# Tuning a minibinder against a Hymenobacter response regulator receiver protein

A methionine on a β-strand is the landmark of this site, offering a partner both a flexible nonpolar side chain and a stretch of backbone. It belongs to the target, a response regulator receiver protein from Hymenobacter, and the sequence here may cover just one domain.

Target sequence: MPQRQHPAVLLVDDDAATNYNNQRLLQRLPGSPEVLVASNADDALAVLHARCAHPGTAACPTLILLDLNLPPRNGFEFLRAFARRHPTLPQSFVVVLLTALPLDPGLVEDQHLPVTAMLTKPLTAEAVNHLLYNYFDVPTLT

Starting 68-residue minibinder: PRERKVTVSGITITMKEVPGGYVIVSDDPRLKMVPQLPPESVEDEEKFRELLKKFIKFHKKVEERRRQ

The predicted pose of the binder on its target:
């Protein structure tokens, strides 16, 4: 039964150094979630499709950590494409937008984008543990 | 240190004055889902309160959507 399994964590960021550092951070978490990496919006959508489109899959719990600065497209292009495929954001997907500075939530709300939470960089173990606990019932170790 | 309680969108927070700005101290779980604001980047209490209101409102809307 997959409902008690830890979610996969999908890192979407074009910066290889950032992806490396975040992978190391995630590997040190209790339970060591499966970590997936995409360097652009198209690859991120392909990864999600490959993992989560199979018939008979009851749930595909995934924490998506999305960098807004995602050349040559931007993170909003991913969000719009993701929204078209999931017009009602399933509870198994948690989409977190990462920004260098606090972003006005109106930019996301006015476009009805499927964002669950917004965080500023750098990503911290505390923030990820909170997201896993709050949305996926993963226990927090202290 | 100067501390004051401020109510923003039905949430009470403690704002602690530090050199260069303000630090939020709160146990309210709704604030755990709001981005951490670096103290040195928030020099204007009015701008800070406005941004915090927007994040709290955003979080409430997300919670409503997920309950459905």
């Amino acid at each position: 039964m997959p409902q008690r399994q830890h979610p996969a964590v999908l890192l979407v960021d074009d910066d290889a150094a950032t992806n490396y550092n975040n992978q190391r951070l995630l590997q040190r978490l209790p339970g060591s979630p499966e970590v997936l990496v995409a360097s652009n919006a198209d690859d991120a959508l392909a990864v999600l499709h490959a993992r989560c489109a199979h018939p008979g899959t009851a749930a595909c719990p995934t924490l998506i950590l999305l960098d807004l600065n995602l050349p040559p497209r931007n993170g909003f292009e991913f969000l719009r494409a993701f929204a078209r495929r999931h017009p009602t954001l399933p509870q198994s997907f948690v989409v977190v937008l990462l920004t260098a500075l606090p972003l006005d939530p109106g930019l996301v709300e006015d476009q009805h984008l499927p964002v669950t939470a917004m965080l500023t960089k750098p990503l911290t173990a505390e923030a990820v543990n909170h997201l896993l606990y709050n949305y996926f019932d993963v226990p927090t170790l202290t | 240190p100067r501390e004051r309680k401020v109510t923003v969108s039905g949430i009470t927070i403690t704002m602690k004055e530090v050199p260069g700005g303000y630090v939020i101290v709160s146990d309210d779980p709704r604030l755990k889902m709001v981005p951490q604001l670096p103290p040195e980047s928030v020099e204007d209490e009015e701008k800070f309160r406005e941004l915090l209101k927007k994040f709290i409102k955003f979080h409430k809307k997300v919670e409503e959507r997920r309950r459905q």

All structures and binding effects described here are computed predictions, with no bench measurement behind them. The methionine is target M118. Each step makes one mutation in the binder and compares it with the parent sequence, meaning the best design so far.

## Step 1: R to E at position 66

Binder R66 lies near the end of the second helix. Its contacts are unknown, because the starting design cannot be placed reliably on the target. This charge reversal is predicted to weaken binding. The mutant's placement is also uncertain, so no contact explains the loss.

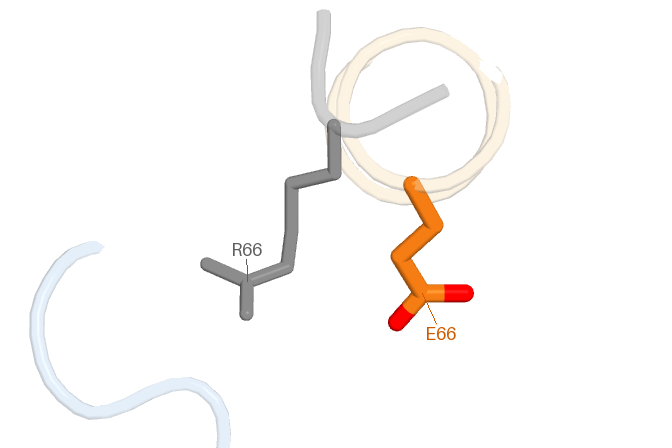
R to E at position 66, with the old binder overlaid on the new pose, the old side chain gray and the new one orange; target residues, blue in other close-ups, are too distant to draw. Here and below, any dashes link polar atoms that lie close in one sampled model; some don't hold up in repeat predictions, and the text doesn't count them.

## Step 2: M to Q at position 33

Binder M33, on the fourth strand, has no established partner. Glutamine, similar in length but more polar, is predicted to weaken binding, and the complex stays unresolved.

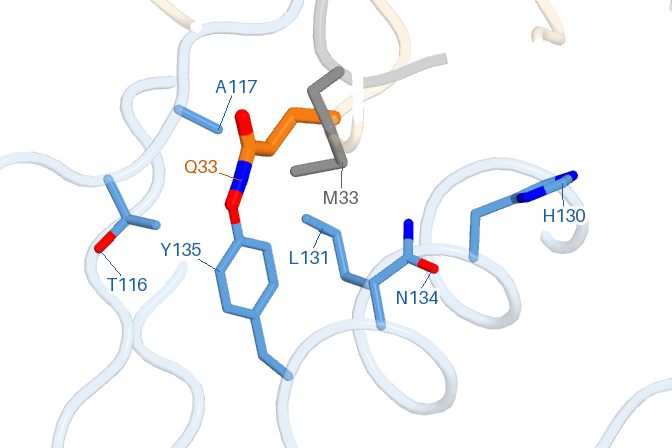
M to Q at position 33, with target residues including H130, L131 and Y135.

## Step 3: R to F at position 66

Binder R66, its contacts still unknown, now becomes aromatic. Weaker binding is predicted, again without a dependable pose. Both replacements remove a positive charge, which may matter, though no structure confirms it.

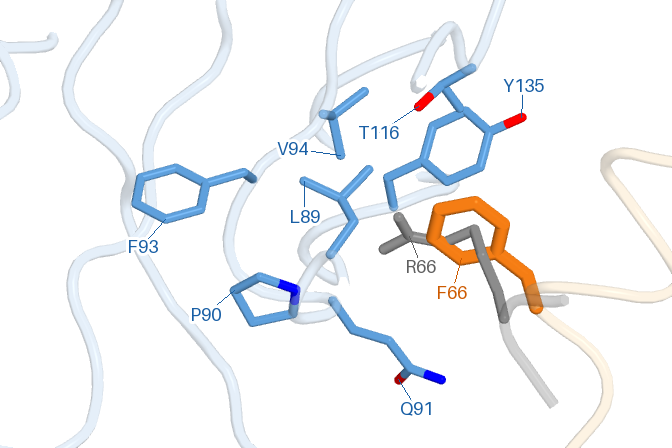
R to F at position 66, with target residues including Q91, F93 and Y135.

## Step 4: F to N at position 58

Here a small amide replaces binder F58, a second-helix residue with no assignable contacts yet. The mutation is predicted to weaken binding. Placement remains uncertain, so lost hydrophobic surface is only a guess at the cause.

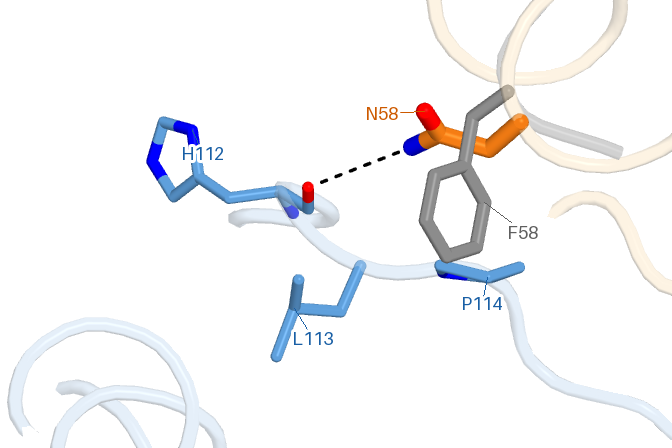
F to N at position 58, old binder overlaid on the new pose, with target H112, L113 and P114.

## Step 5: K to E at position 32

Binder K32 sits in a loop, with undetermined partners. Reversing its charge is predicted to weaken binding, and there is no trustworthy interface to say why.

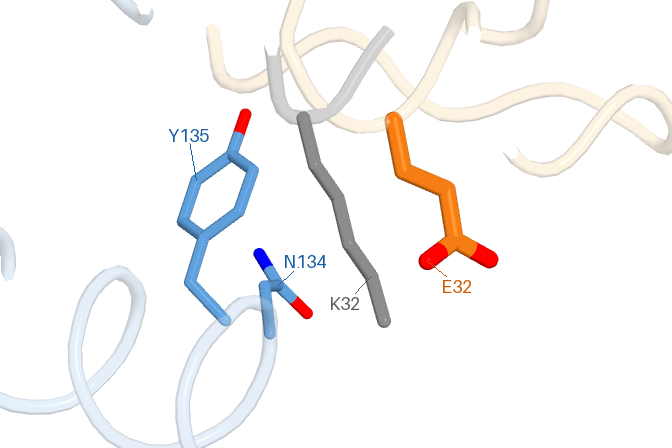
K to E at position 32, old binder overlaid on the new pose, with target N134 and Y135.

## Step 6: V to A at position 42

This mutation trims binder V42 in the first helix, whose target contacts are likewise unknown. The prediction is weaker binding. The complex remains ill defined, leaving the cause open.

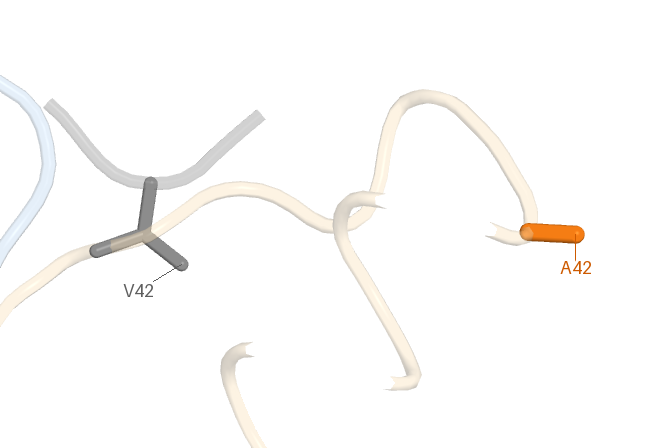
V to A at position 42, old binder overlaid on the new pose, with no target residue near enough to draw.

## Step 7: L to A at position 37

Binder L37 is on the fourth strand, with no known partner so far. Shortening it is predicted to weaken binding, and no credible pose emerges to explain that. The starting design remains the parent sequence.

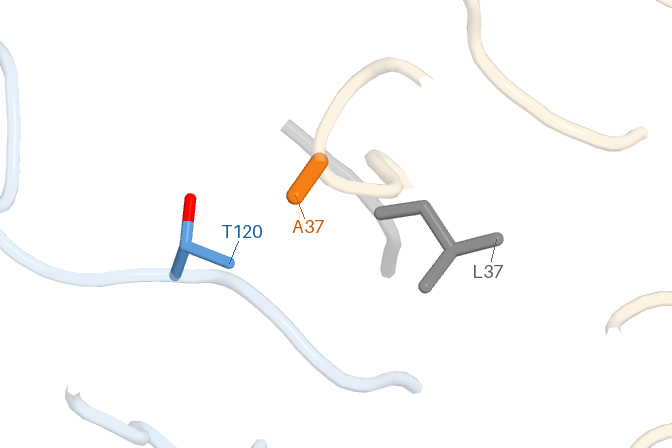
L to A at position 37, old binder overlaid on the new pose, with target T120.

## Step 8: E to N at position 63

A shorter, neutral residue replaces binder E63 in the second helix, where contacts are still undefined. This is predicted to strengthen binding greatly, and N63 is carried forward.

The binder now has a defined pose, yet N63 only grazes target Y135, too little to explain the gain. Removing a negative charge may help the helix settle against the target.

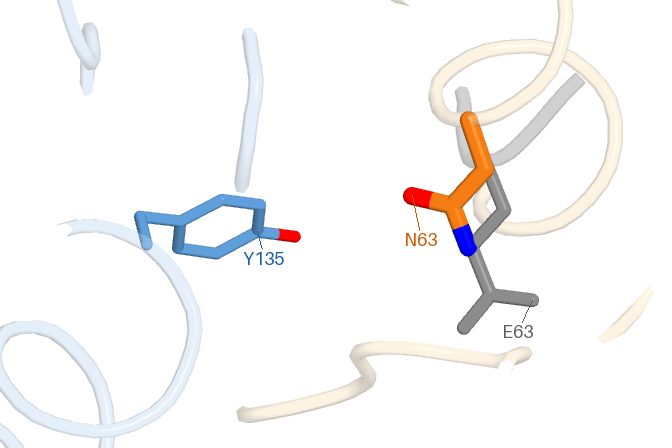
E to N at position 63, with target Y135.

## Step 9: F to H at position 58

In the new parent sequence, binder F58 nestles among target P105, V108, V115 and M118. Histidine is predicted to weaken binding severely, and the pose becomes unreliable. This nonpolar patch probably prefers a hydrophobic ring to a polar one, which also fits the asparagine result in step 4.

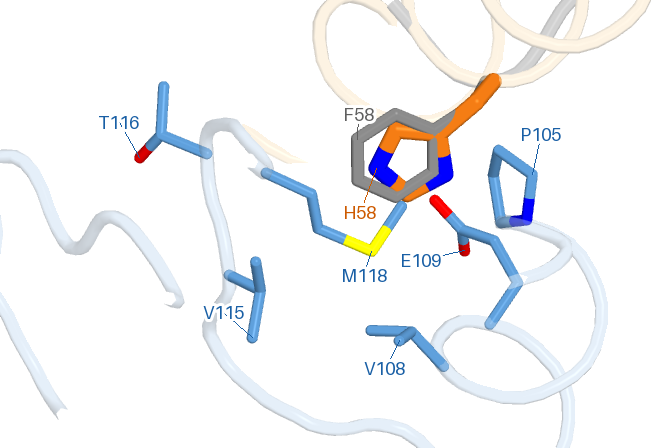
F to H at position 58, with target residues including P105, V108, V115 and M118.

## Step 10: L to I at position 37

Binder L37 now rests against target P102. Swapping in its isomer is predicted to weaken binding sharply.

I37 keeps no consistent target contact. Binder K32 loses its hydrogen bond to the backbone of target N134, and binder V34 and K61 come away from target L131 and E109, respectively, although binder F58 picks up E109. Branching closer to the backbone may shift the strand. Since alanine also fared worse, leucine's shape seems to matter.

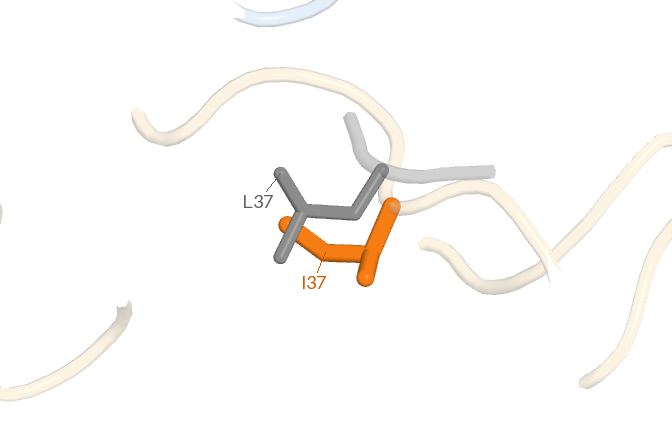
L to I at position 37, old binder overlaid on the new pose, with no target residue in drawing range.

## Step 11: P to A at position 38

Binder P38, in the loop after the fourth strand, lies against target P102 and T120. Much weaker binding is predicted with alanine, and the binder's placement turns uncertain. Proline likely contributes both packing and a restrained backbone at the strand's exit.

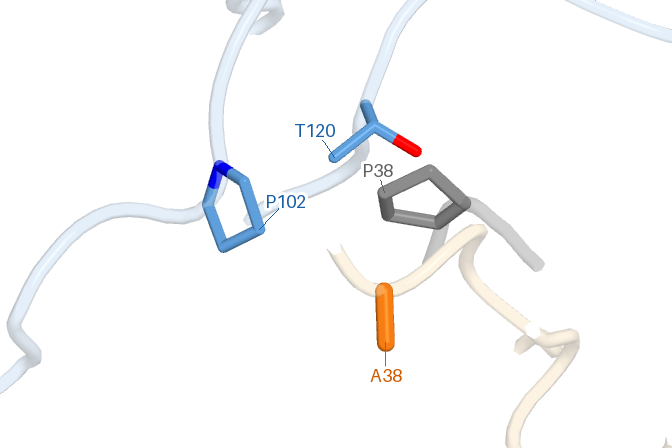
P to A at position 38, with target P102 and T120.

## Step 12: V to I at position 34

From the fourth strand, binder V34 meets A127, H130 and L131 on a target helix. One extra carbon is predicted to weaken binding greatly, leaving no reliable pose. The space may simply be too tight for isoleucine.

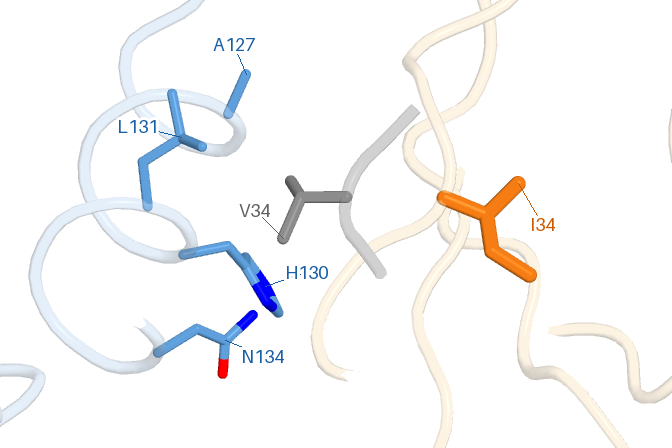
V to I at position 34, with target A127, H130, L131 and N134.

## Step 13: K to T at position 16

Binder K16, on the second strand, lies against target E126 and H130, forming a salt bridge with the first and a hydrogen bond with the second. Threonine is predicted to strengthen binding by a large margin, and it joins the parent sequence.

T16 keeps only the packing against target E126. Elsewhere, binder Q36 gains a backbone-to-backbone hydrogen bond with target M118, binder F58 reaches target E109, and binder H59 hydrogen-bonds to the backbone of target T116. Binder L37 leaves target P102, and binder R66 loses its hydrogen bonding with target Q91. Plausibly, the shorter side chain lets the binder reseat with better strand pairing, which outweighs the salt bridge.

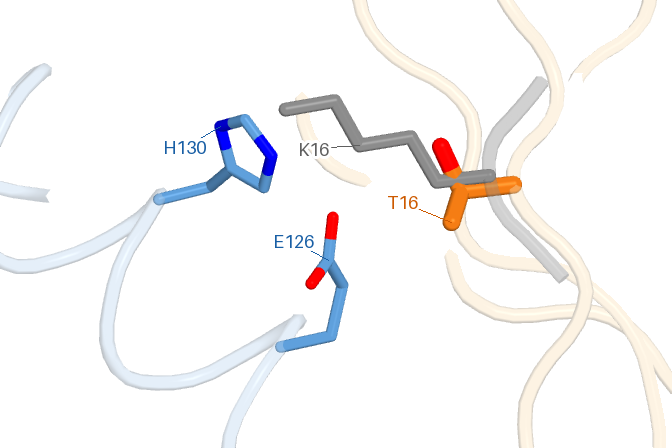
K to T at position 16, with target E126 and H130.

## Step 14: S to K at position 41

Binder S41, in the first helix, just brushes target P102. Lysine here is predicted to weaken binding substantially. K41 actually makes fuller contact with P102, so the contacts do not explain the drop. A long, charged side chain may be costly beside that nonpolar ring.

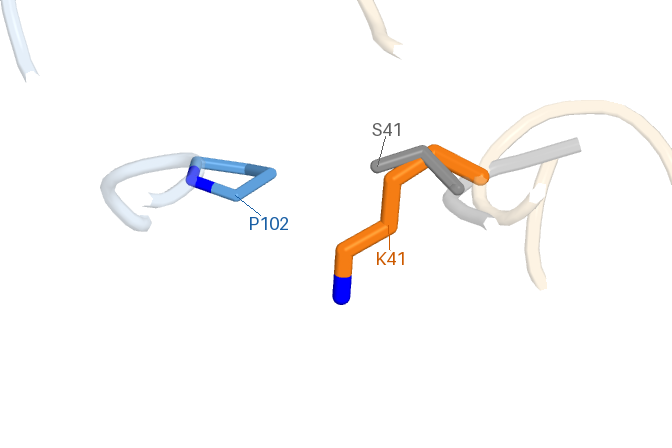
S to K at position 41, with target P102.

## Step 15: V to R at position 23

On the third strand, binder V23 sits against target E126 and A127. With arginine, predicted binding is far weaker and the pose is no longer dependable. Although the nearby glutamate offers an opposite charge, there is probably too little room for such a large residue.

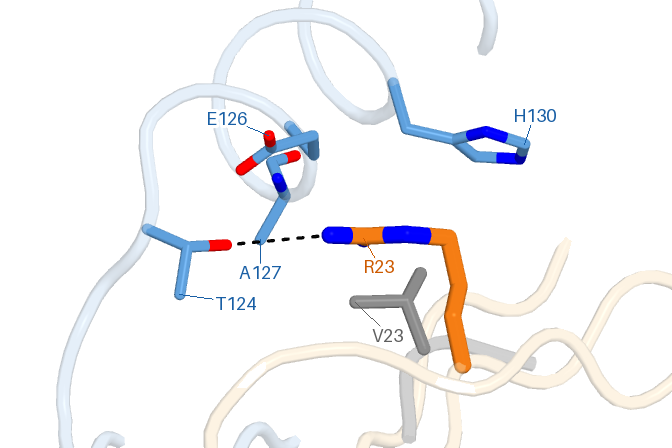
V to R at position 23, with target T124, E126, A127 and H130.

## Step 16: P to A at position 35

Binder P35, within the fourth strand, makes only glancing contact with target M118 and L119. Alanine is predicted to strengthen binding and is kept.

A35 touches the same residues just as lightly. Binder R66 regains a hydrogen bond to the backbone of target Q91, while the hydrogen bonds from binder K32 to target Y135 and from binder H59 to target T116 disappear. That exchange is no obvious gain. Proline suits β-strands poorly, so the benefit may be a more relaxed backbone beside binder Q36.

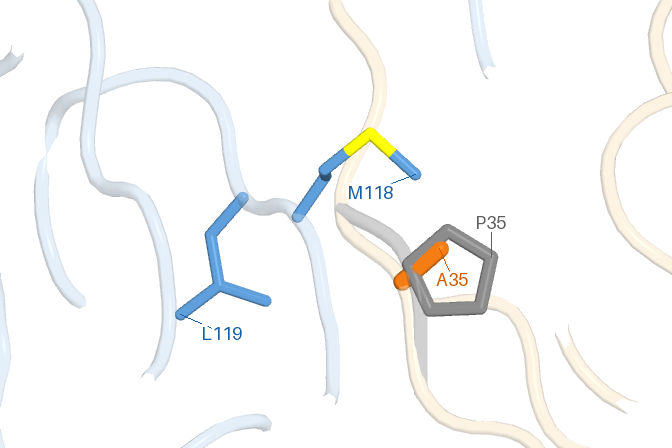
P to A at position 35, with target M118 and L119.

## Step 17: N to E at position 63

Binder N63, still skimming target Y135, reverts to the original glutamate. Predicted binding is essentially unchanged, and the parent sequence keeps N63.

E63 has no persistent target contact. The mutation that mattered so much in step 8 now looks dispensable, perhaps because the binder holds its pose without it once T16 and A35 are present.

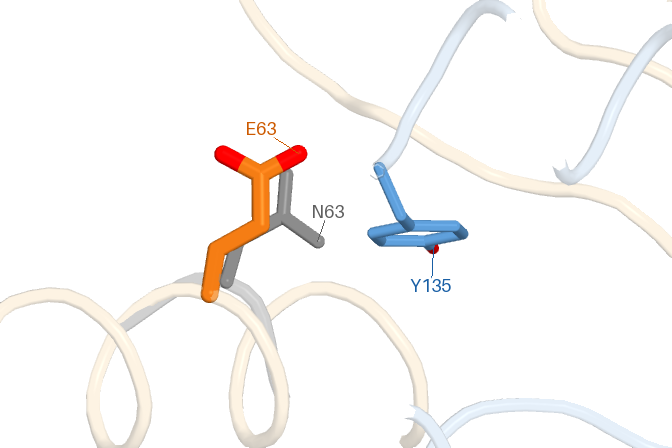
N to E at position 63, with target Y135.

## The resulting design

The best design comes from step 16 and carries T16, A35 and N63. It has a confidently modelled interface and is predicted to bind far more strongly than the start.

Final sequence: PRERKVTVSGITITMTEVPGGYVIVSDDPRLKMVAQLPPESVEDEEKFRELLKKFIKFHKKVNERRRQ

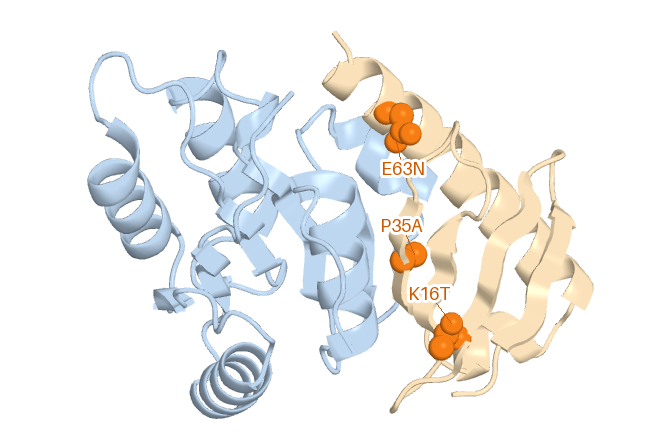
The final complex, with the target pale blue, the binder pale orange and the side chains changed from the start as orange spheres.

## What this target wants from a binder

The predictions favor a binder strand that pairs, through the backbone of Q36, with target M118 and T120. Around it, they prefer valine at binder position 34 against the target helix, alanine over proline at 35, leucine at 37, and proline at 38 against target P102 and T120.

They also favor a hydrophobic ring at binder position 58, covering target P105, V108, V115 and M118. Binder L51 and F55 extend that packing, and binder K54 and R65 form salt bridges with target D104 and E109, respectively, though none of these supporting positions is tested by mutation. Facing target E126, compact residues do best: threonine at binder position 16 and valine at 23.

The modelled results argue against polar replacements at binder position 58, isoleucine at 34 or 37, and long, positively charged side chains at 16, 23 or 41, even where a salt bridge is available.